The target was the bacterial HI0074 family nucleotidyltransferase substrate-binding subunit.

Target sequence: MDKIEVRWVQRFSNFEKAYLRFKESLDHPHPNELERNGIVQRFEFTLETGWKTLKDYLQAEGFEFPLTPKGTLRQAQQAGLITSAQQLIDALEVRNELAHDYDGEKFEKDEVIIRNEIYPALTDLYNFFVNRLLKRTTQIS

Starting nanobody, numbered sequentially along the chain: DVQLVESGGGLVQPGGSLRLSCAASESLPDYVIEAWYRQGPGEQRELVAVILGMVHIYYADSVKGRFTISRDNAKNMVYLLMSNLRPEDTAVYYCNRDIDGPWGQGTQVTVSS

Predicted complex (target, then binder):
Amino acid sequence: MDKIEVRWVQRFSNFEKAYLRFKESLDHPHPNELERNGIVQRFEFTLETGWKTLKDYLQAEGFEFPLTPKGTLRQAQQAGLITSAQQLIDALEVRNELAHDYDGEKFEKDEVIIRNEIYPALTDLYNFFVNRLLKRTTQIS
Amino acid sequence: DVQLVESGGGLVQPGGSLRLSCAASESLPDYVIEAWYRQGPGEQRELVAVILGMVHIYYADSVKGRFTISRDNAKNMVYLLMSNLRPEDTAVYYCNRDIDGPWGQGTQVTVSS
Repeated sequence: MDKIEVRWVQRFSNFEKAYLRFKESLDHPHPNELERNGIVQRFEFTLETGWKTLKDYLQAEGFEFPLTPKGTLRQAQQAGLITSAQQLIDALEVRNELAHDYDGEKFEKDEVIIRNEIYPALTDLYNFFVNRLLKRTTQIS
Repeated sequence: DVQLVESGGGLVQPGGSLRLSCAASESLPDYVIEAWYRQGPGEQRELVAVILGMVHIYYADSVKGRFTISRDNAKNMVYLLMSNLRPEDTAVYYCNRDIDGPWGQGTQVTVSS
């Protein structure tokens, strides 16, 4: 087995853990300050682990592309693997805004985007990996 | 190298139940794939059940509703609970974590009157 192929499967474990905790945090439709900090932290971990898993996946599939978050997302969409690259690229900007949001002022605006655009895009990415894992287990001869 | 050891097989009557166990020789807590396969006489090895990551479980159509795969991470064990067994379930059963990795000896399940 190629170490690159094993790497994306191992990294998926971190993405799944982050994604499921992020999903759980969104069960608060009117979050207080503590719940809001949880949503932001879990969003950031999920985005980070998600694009890194996708980078490892694309490398295992033999693609050559810029090894940056945006390069990874664009290559995956160009290859027809995801349809939400722009929403995930926008998520990188939301992450940067929230990292400098000391008063919580930007969170109210960004929460709508997180719930309605970014979360569905991360869900699609998560489901993509789950389907590829299942396909891997059924390729026995 | 981590070895997987299957156990719990045996002879059982149609309609009976068995629980298969899969033990690892070393504790490796970060498995993404935990699967059971089976191989009947003269047949190719086929997927029976799989846990993908933390929450996804899939079954072959032939065993759906009758078999249950589960994981106990504290004990580093994976189980296959087989219910309402039929003669066509007769096979050597294998657990596996990587289709390209080593396979164990398996455990024989025989369903016969």

All structures and binding effects described here were computed, and none was measured.

## Trial 1: L52I

The binder's Leu52, in CDR2, lay against the target's Leu133 and Leu134. With L52I, predicted binding was stronger than that of the starting design, and the variant became the current lead. Ile52 kept both contacts, while the binder's Met54 and Asp100 lost touch with target Lys17 and Met1, respectively. Isoleucine may have fitted this hydrophobic helix face better, but the contacts did not explain the gain.

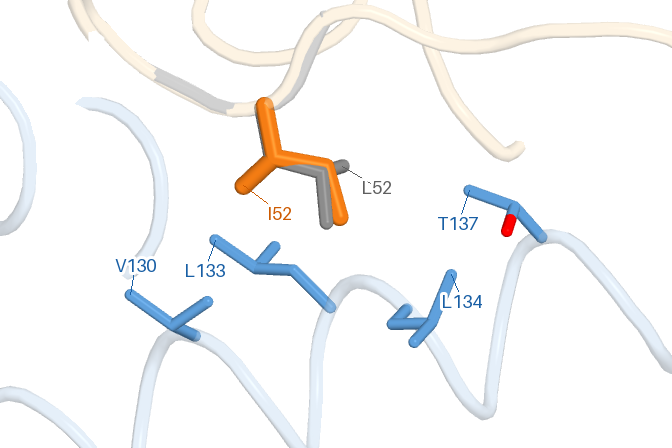
L52I, with the old side chain in gray, the new one in orange, and target Val130, Leu133, Leu134 and Thr137 in blue. Here and below, any dashes link polar atoms that lie close in one sampled model; the description keeps to bonds found in a majority of the models.

## Trial 2: V32D, Y58P and D100R

Val32 in CDR1 touched the target's Val9, Phe12 and Leu133, Tyr58 in CDR2 touched its Leu134, and Asp100 in CDR3 sat near its like-charged Glu5. The model suggested that the three mutations severely hindered recognition, and they were discarded. The variant could not be placed reliably on the target. A charge in a hydrophobic patch or a proline distorting the backbone could each have been responsible.

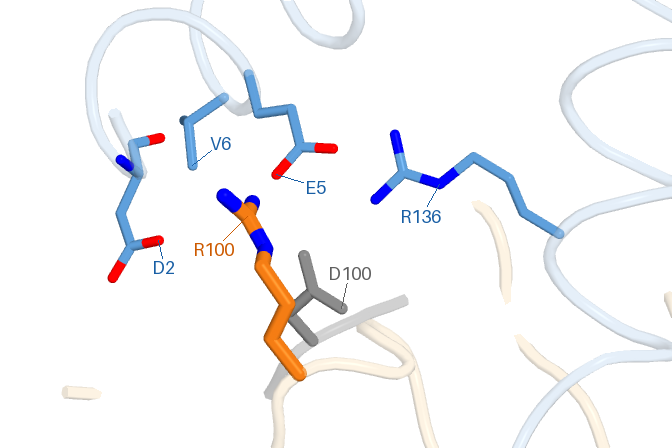
D100R, with the variant overlaid on the earlier design's pose, beside target Asp2, Glu5, Val6 and Arg136.

## Trial 3: Y58F

Y58F removed the hydroxyl from the binder ring that rested on target Leu134. It did essentially nothing to predicted binding and was not kept. Phe58 reached target Val130 as well as Leu134, and the hydroxyl appeared dispensable on this nonpolar surface.

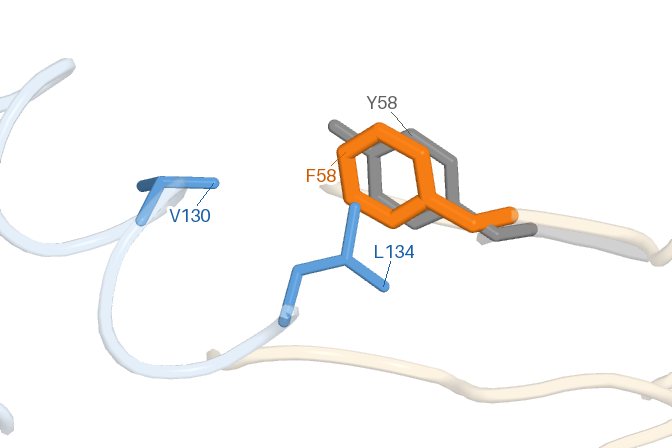
Y58F beside target Val130 and Leu134.

## Trial 4: H56N and D98G

His56 in CDR2 contacted target Tyr126 and Val130, hydrogen-bonding to the former, while Asp98 in CDR3 had no consistent partner in the current lead. The binder bearing both mutations was predicted to outperform that lead and replaced it.

Asn56 retained the hydrogen bond and the Val130 contact but no longer lay against Tyr126, and Gly98 only grazed target Arg136, Thr137 and Ile140. The binder's Ile52 gained target Val130 and its Val55 gained Leu20, although its Val32 lost Leu133. Smaller side chains may have let CDR2 settle closer, but neither mutation was tested alone.

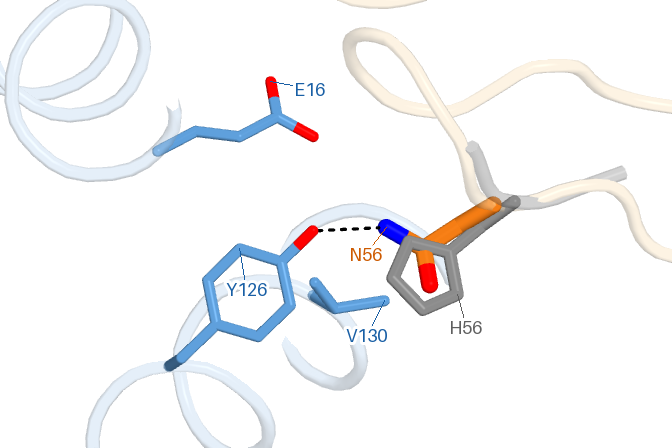
H56N with target Glu16, Tyr126 and Val130.

## Trial 5: Y58F

Y58F was repeated in the new lead, whose Tyr58 already touched target Val130 and Leu134. Modelled engagement with the target remained steady, and the lead was unchanged. Phe58 made the same contacts, again suggesting that the ring sufficed.

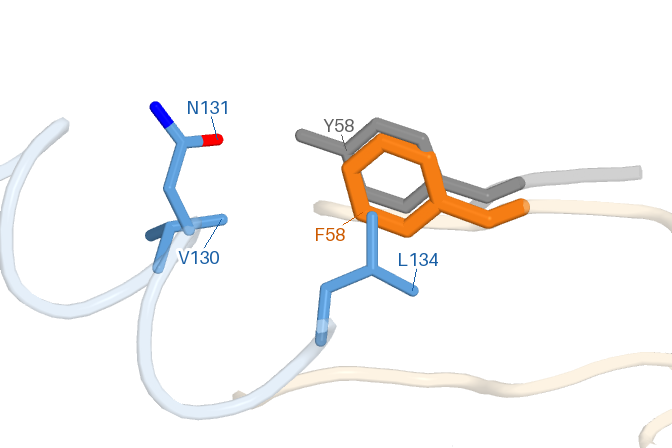
Y58F with target Val130, Asn131 and Leu134.

## Trial 6: V55I

V55I enlarged a CDR2 side chain that leaned on target Leu20. Given this mutation, the model expected largely unaltered binding, so valine stayed. Ile55 also met only Leu20, and its extra carbon apparently found little more to bury.

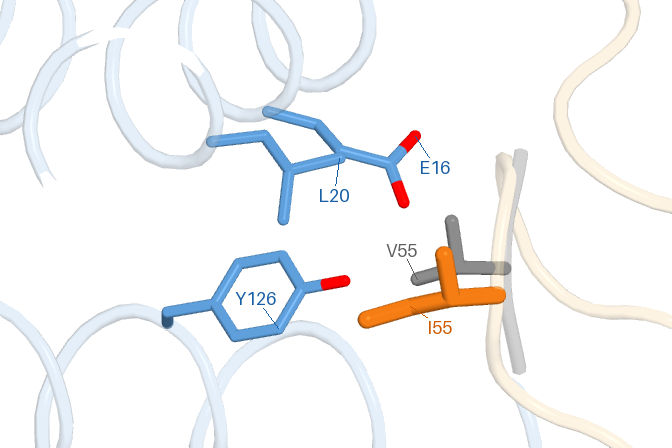
V55I near target Glu16, Leu20 and Tyr126.

## Trial 7: D30E and M54G

Asp30 in CDR1 brushed target Gln10. Met54 in CDR2 lay across target Glu16 and Leu20, with a hydrogen bond from its backbone to Glu16. The double mutant's predicted binding was weaker than that of the current lead, and it was set aside. Glu30 formed a salt bridge with target Lys17, whereas Gly54 kept only the backbone bond. The lost methionine packing probably outweighed the new charge pair.

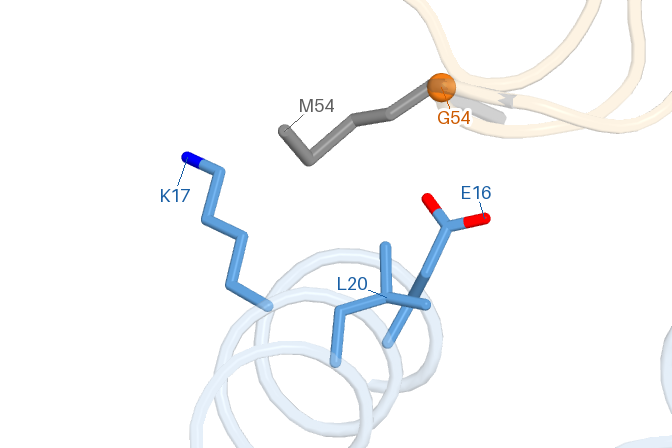
M54G beside target Glu16, Lys17 and Leu20.

## Trial 8: I33M

Ile33 in CDR1 sat against target Leu133 and Thr137. The model suggested that I33M hindered recognition, so isoleucine was retained. Met33 touched the same residues, and the binder's Val32 even regained target Leu133, leaving the decline unexplained by contacts. A flexible methionine may have cost more to hold in place than the branched isoleucine.

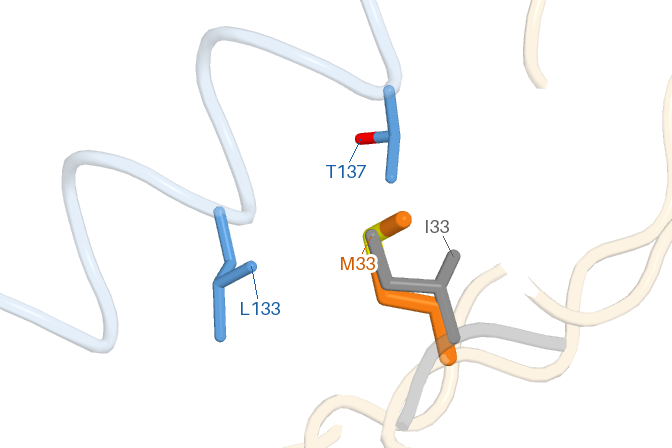
I33M with target Leu133 and Thr137.

## Trial 9: V32S, M54A and D100S

The binder's Val32 contacted target Val9 and Phe12, its Met54 covered Glu16 and Leu20, and its Asp100 skimmed Ile140. The combined mutations sharply reduced computed binding and were dropped. Neither serine held a lasting contact, Ala54 kept only the backbone bond to Glu16, and framework Tyr37 lost its packing against target Thr137. Removing two hydrophobic contacts at once was the likely cause, though the mutations' shares could not be separated.

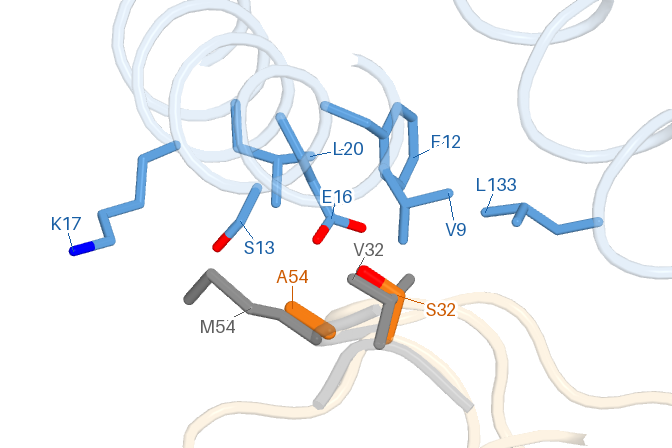
M54A and V32S among target Val9, Phe12, Ser13, Glu16, Lys17, Leu20 and Leu133.

## Trial 10: D30E and G53A

The binder's Asp30 and its CDR2 residue Gly53 made only glancing contact with target Gln10 and Glu16, respectively. The double mutant was predicted to underperform the current lead by a wide margin and was rejected. Glu30 found no stable partner this time. Ala53 pressed on target Phe12, while binder Val32 lost that residue and binder Met54 lost target Leu20. The added methyl group may have pushed these neighbors out of place.

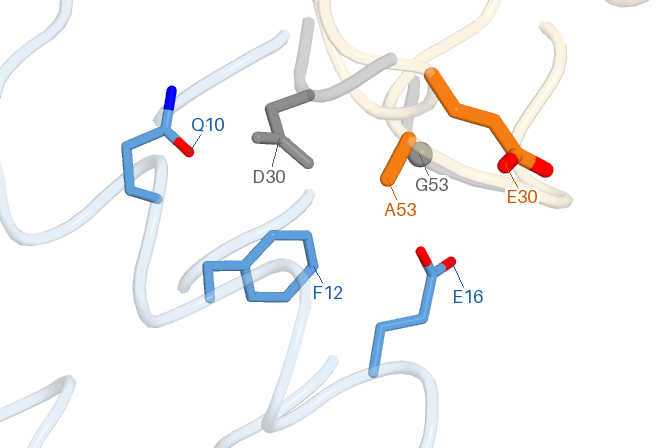
G53A and D30E with target Gln10, Phe12 and Glu16.

## Trial 11: Y31L, M54L and Y58F

Tyr31 in CDR1 had no persistent contact, whereas the binder's Met54 met target Glu16 and Leu20, and its Tyr58 met Val130 and Leu134. With all three mutations, modelled engagement intensified, and the variant became the current lead.

Leu54 and Phe58 preserved their predecessors' contacts. Leu31 reached Ile4 and Glu5 in the target's N-terminal loop, the backbones of binder Val32 and Ile33 hydrogen-bonded to Glu5, and Val32 also gained target Ser13. These changes pointed to Y31L, especially as Y58F had twice been neutral, but no variant isolated it.

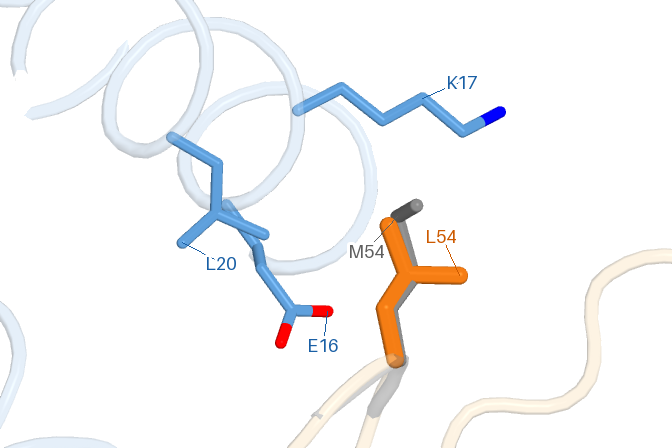
M54L beside target Glu16, Lys17 and Leu20.

## Trial 12: V50F, G98P and D100G

Val50 in CDR2 lightly touched target Leu134 and Thr137. In CDR3, Gly98 grazed target Ile4 and Glu5, and Asp100 shared a backbone-to-backbone hydrogen bond with Ile4. Given these mutations, the model expected greatly diminished binding, and none was kept.

Phe50 lay against target Leu134 and Thr137, and Pro98 against Thr137 and Ile140, but Gly100 lost the Ile4 bond. In CDR1, Leu31 and Val32 let go of target Glu5, and Val32 of Ser13. Added bulk or altered CDR3 geometry probably loosened the hold on the target's N-terminal loop.

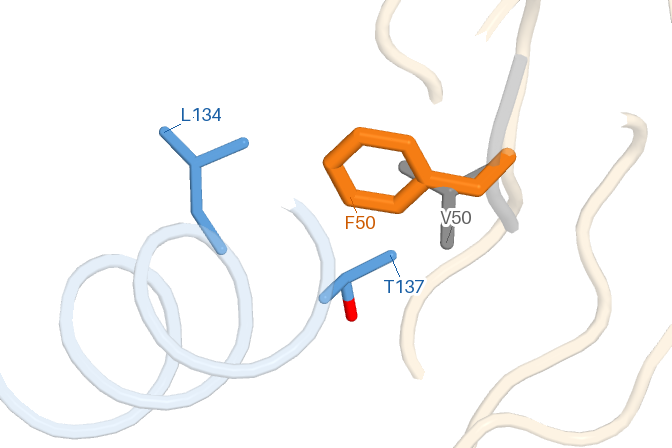
V50F with target Leu134 and Thr137.

## Trial 13: G53Y

G53Y placed a large ring where the binder's glycine had scarcely reached target Glu16. Predicted binding was far weaker than that of the current lead, so glycine remained. Tyr53 contacted target Ser13, Glu16 and Lys17, hydrogen-bonding to the last. The binder's Leu54 gained Lys17 and its Asn56 bonded to Glu16, but its Ile52 lost target Val130. Together with trial 10, this suggested that the loop needed glycine's small size or backbone freedom more than extra contacts.

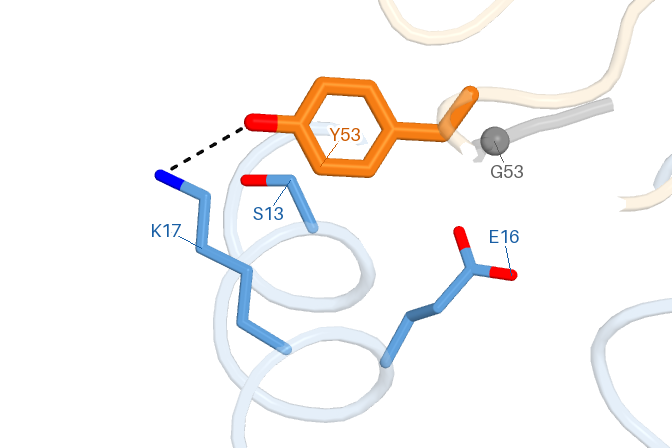
G53Y near target Ser13, Glu16 and Lys17.

## Trial 14: L54R

The binder's Leu54 rested on target Glu16 and Leu20, with a backbone bond to Glu16. The binder bearing L54R was predicted to perform like the current lead and was not adopted. Arg54 kept those interactions and added hydrogen bonds to target Ser13, contact with Lys17 and a salt bridge with Glu16. Its aliphatic stem probably stood in for leucine, while the cost of desolvating its charge may have offset the polar gains.

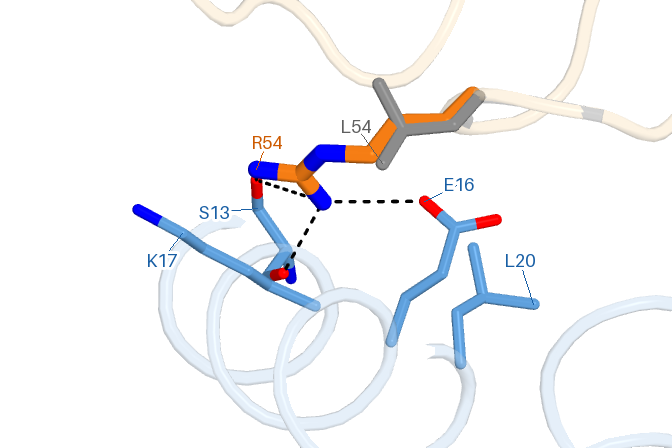
L54R with target Ser13, Glu16, Lys17 and Leu20.

## Trial 15: L28V, V55P and F58Y

Leu28 in CDR1 brushed target Ile4, while the binder's Val55 touched Leu20 and its Phe58 touched Val130 and Leu134. The triple mutant's modelled engagement faded, and the lead stood. Val28 had no regular partner, Pro55 kept Leu20, and Tyr58 kept only Leu134. Binder Leu31, Val32 and Ile33 all lost their interactions with target Glu5. Because tyrosine and phenylalanine had been interchangeable at position 58, L28V or V55P seemed the likelier cause.

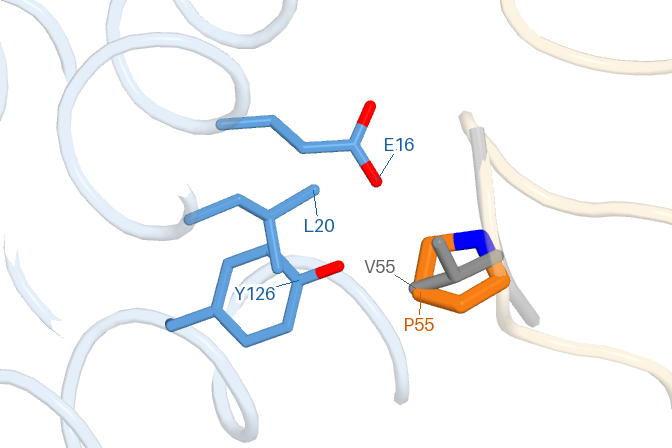
V55P near target Glu16, Leu20 and Tyr126.

## The resulting design

The best design came from trial 11 and carried Y31L, L52I, M54L, H56N, Y58F and D98G. Its predicted binding was far better than that of the starting nanobody, and its interface was modelled with confidence.

Final sequence: DVQLVESGGGLVQPGGSLRLSCAASESLPDLVIEAWYRQGPGEQRELVAVIIGLVNIFYADSVKGRFTISRDNAKNMVYLLMSNLRPEDTAVYYCNRGIDGPWGQGTQVTVSS

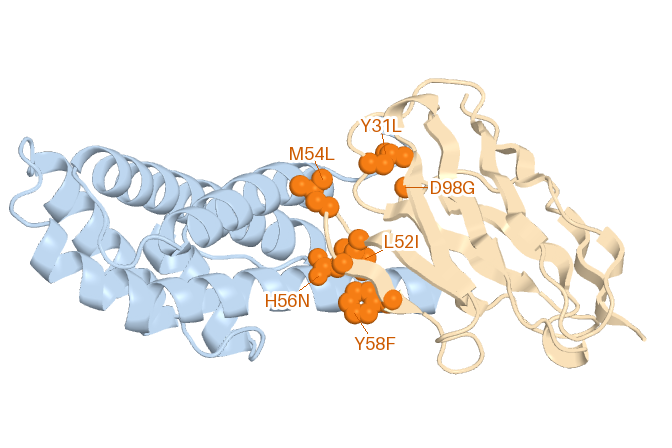
The final complex, with the target in pale blue, the binder in pale orange, and side chains that differ from the start as orange spheres.

The predictions favored hydrophobic coverage of two target helices. On one, binder Val32 met Val9 and Phe12, while binder Leu54 and Val55 met Leu20. Position 54 appeared to need a substantial nonpolar stretch, which leucine, methionine or arginine could supply. On the other, the binder's branched Ile33 and Ile52 and an aromatic ring at 58 covered the face from Val130 to Thr137, and framework Tyr37, Leu47 and Trp103 extended the contact toward target Ile140.

At the edges, the favored design paired a small polar Asn56 with target Tyr126, and Asp30 with target Lys17. It held the target's Ile4 and Glu5 through Leu31 and through backbone bonds from Val32, Ile33, Ile99 and Asp100.

The predictions disfavored replacing the binder's Gly53 or putting methionine at 33. Polar residues at 32, very short ones at 54, phenylalanine at 50 and prolines at 55, 58 or 98 also accompanied weaker predicted binding, although only in combined mutations. Overall, preserving the existing fit counted for more than adding contacts.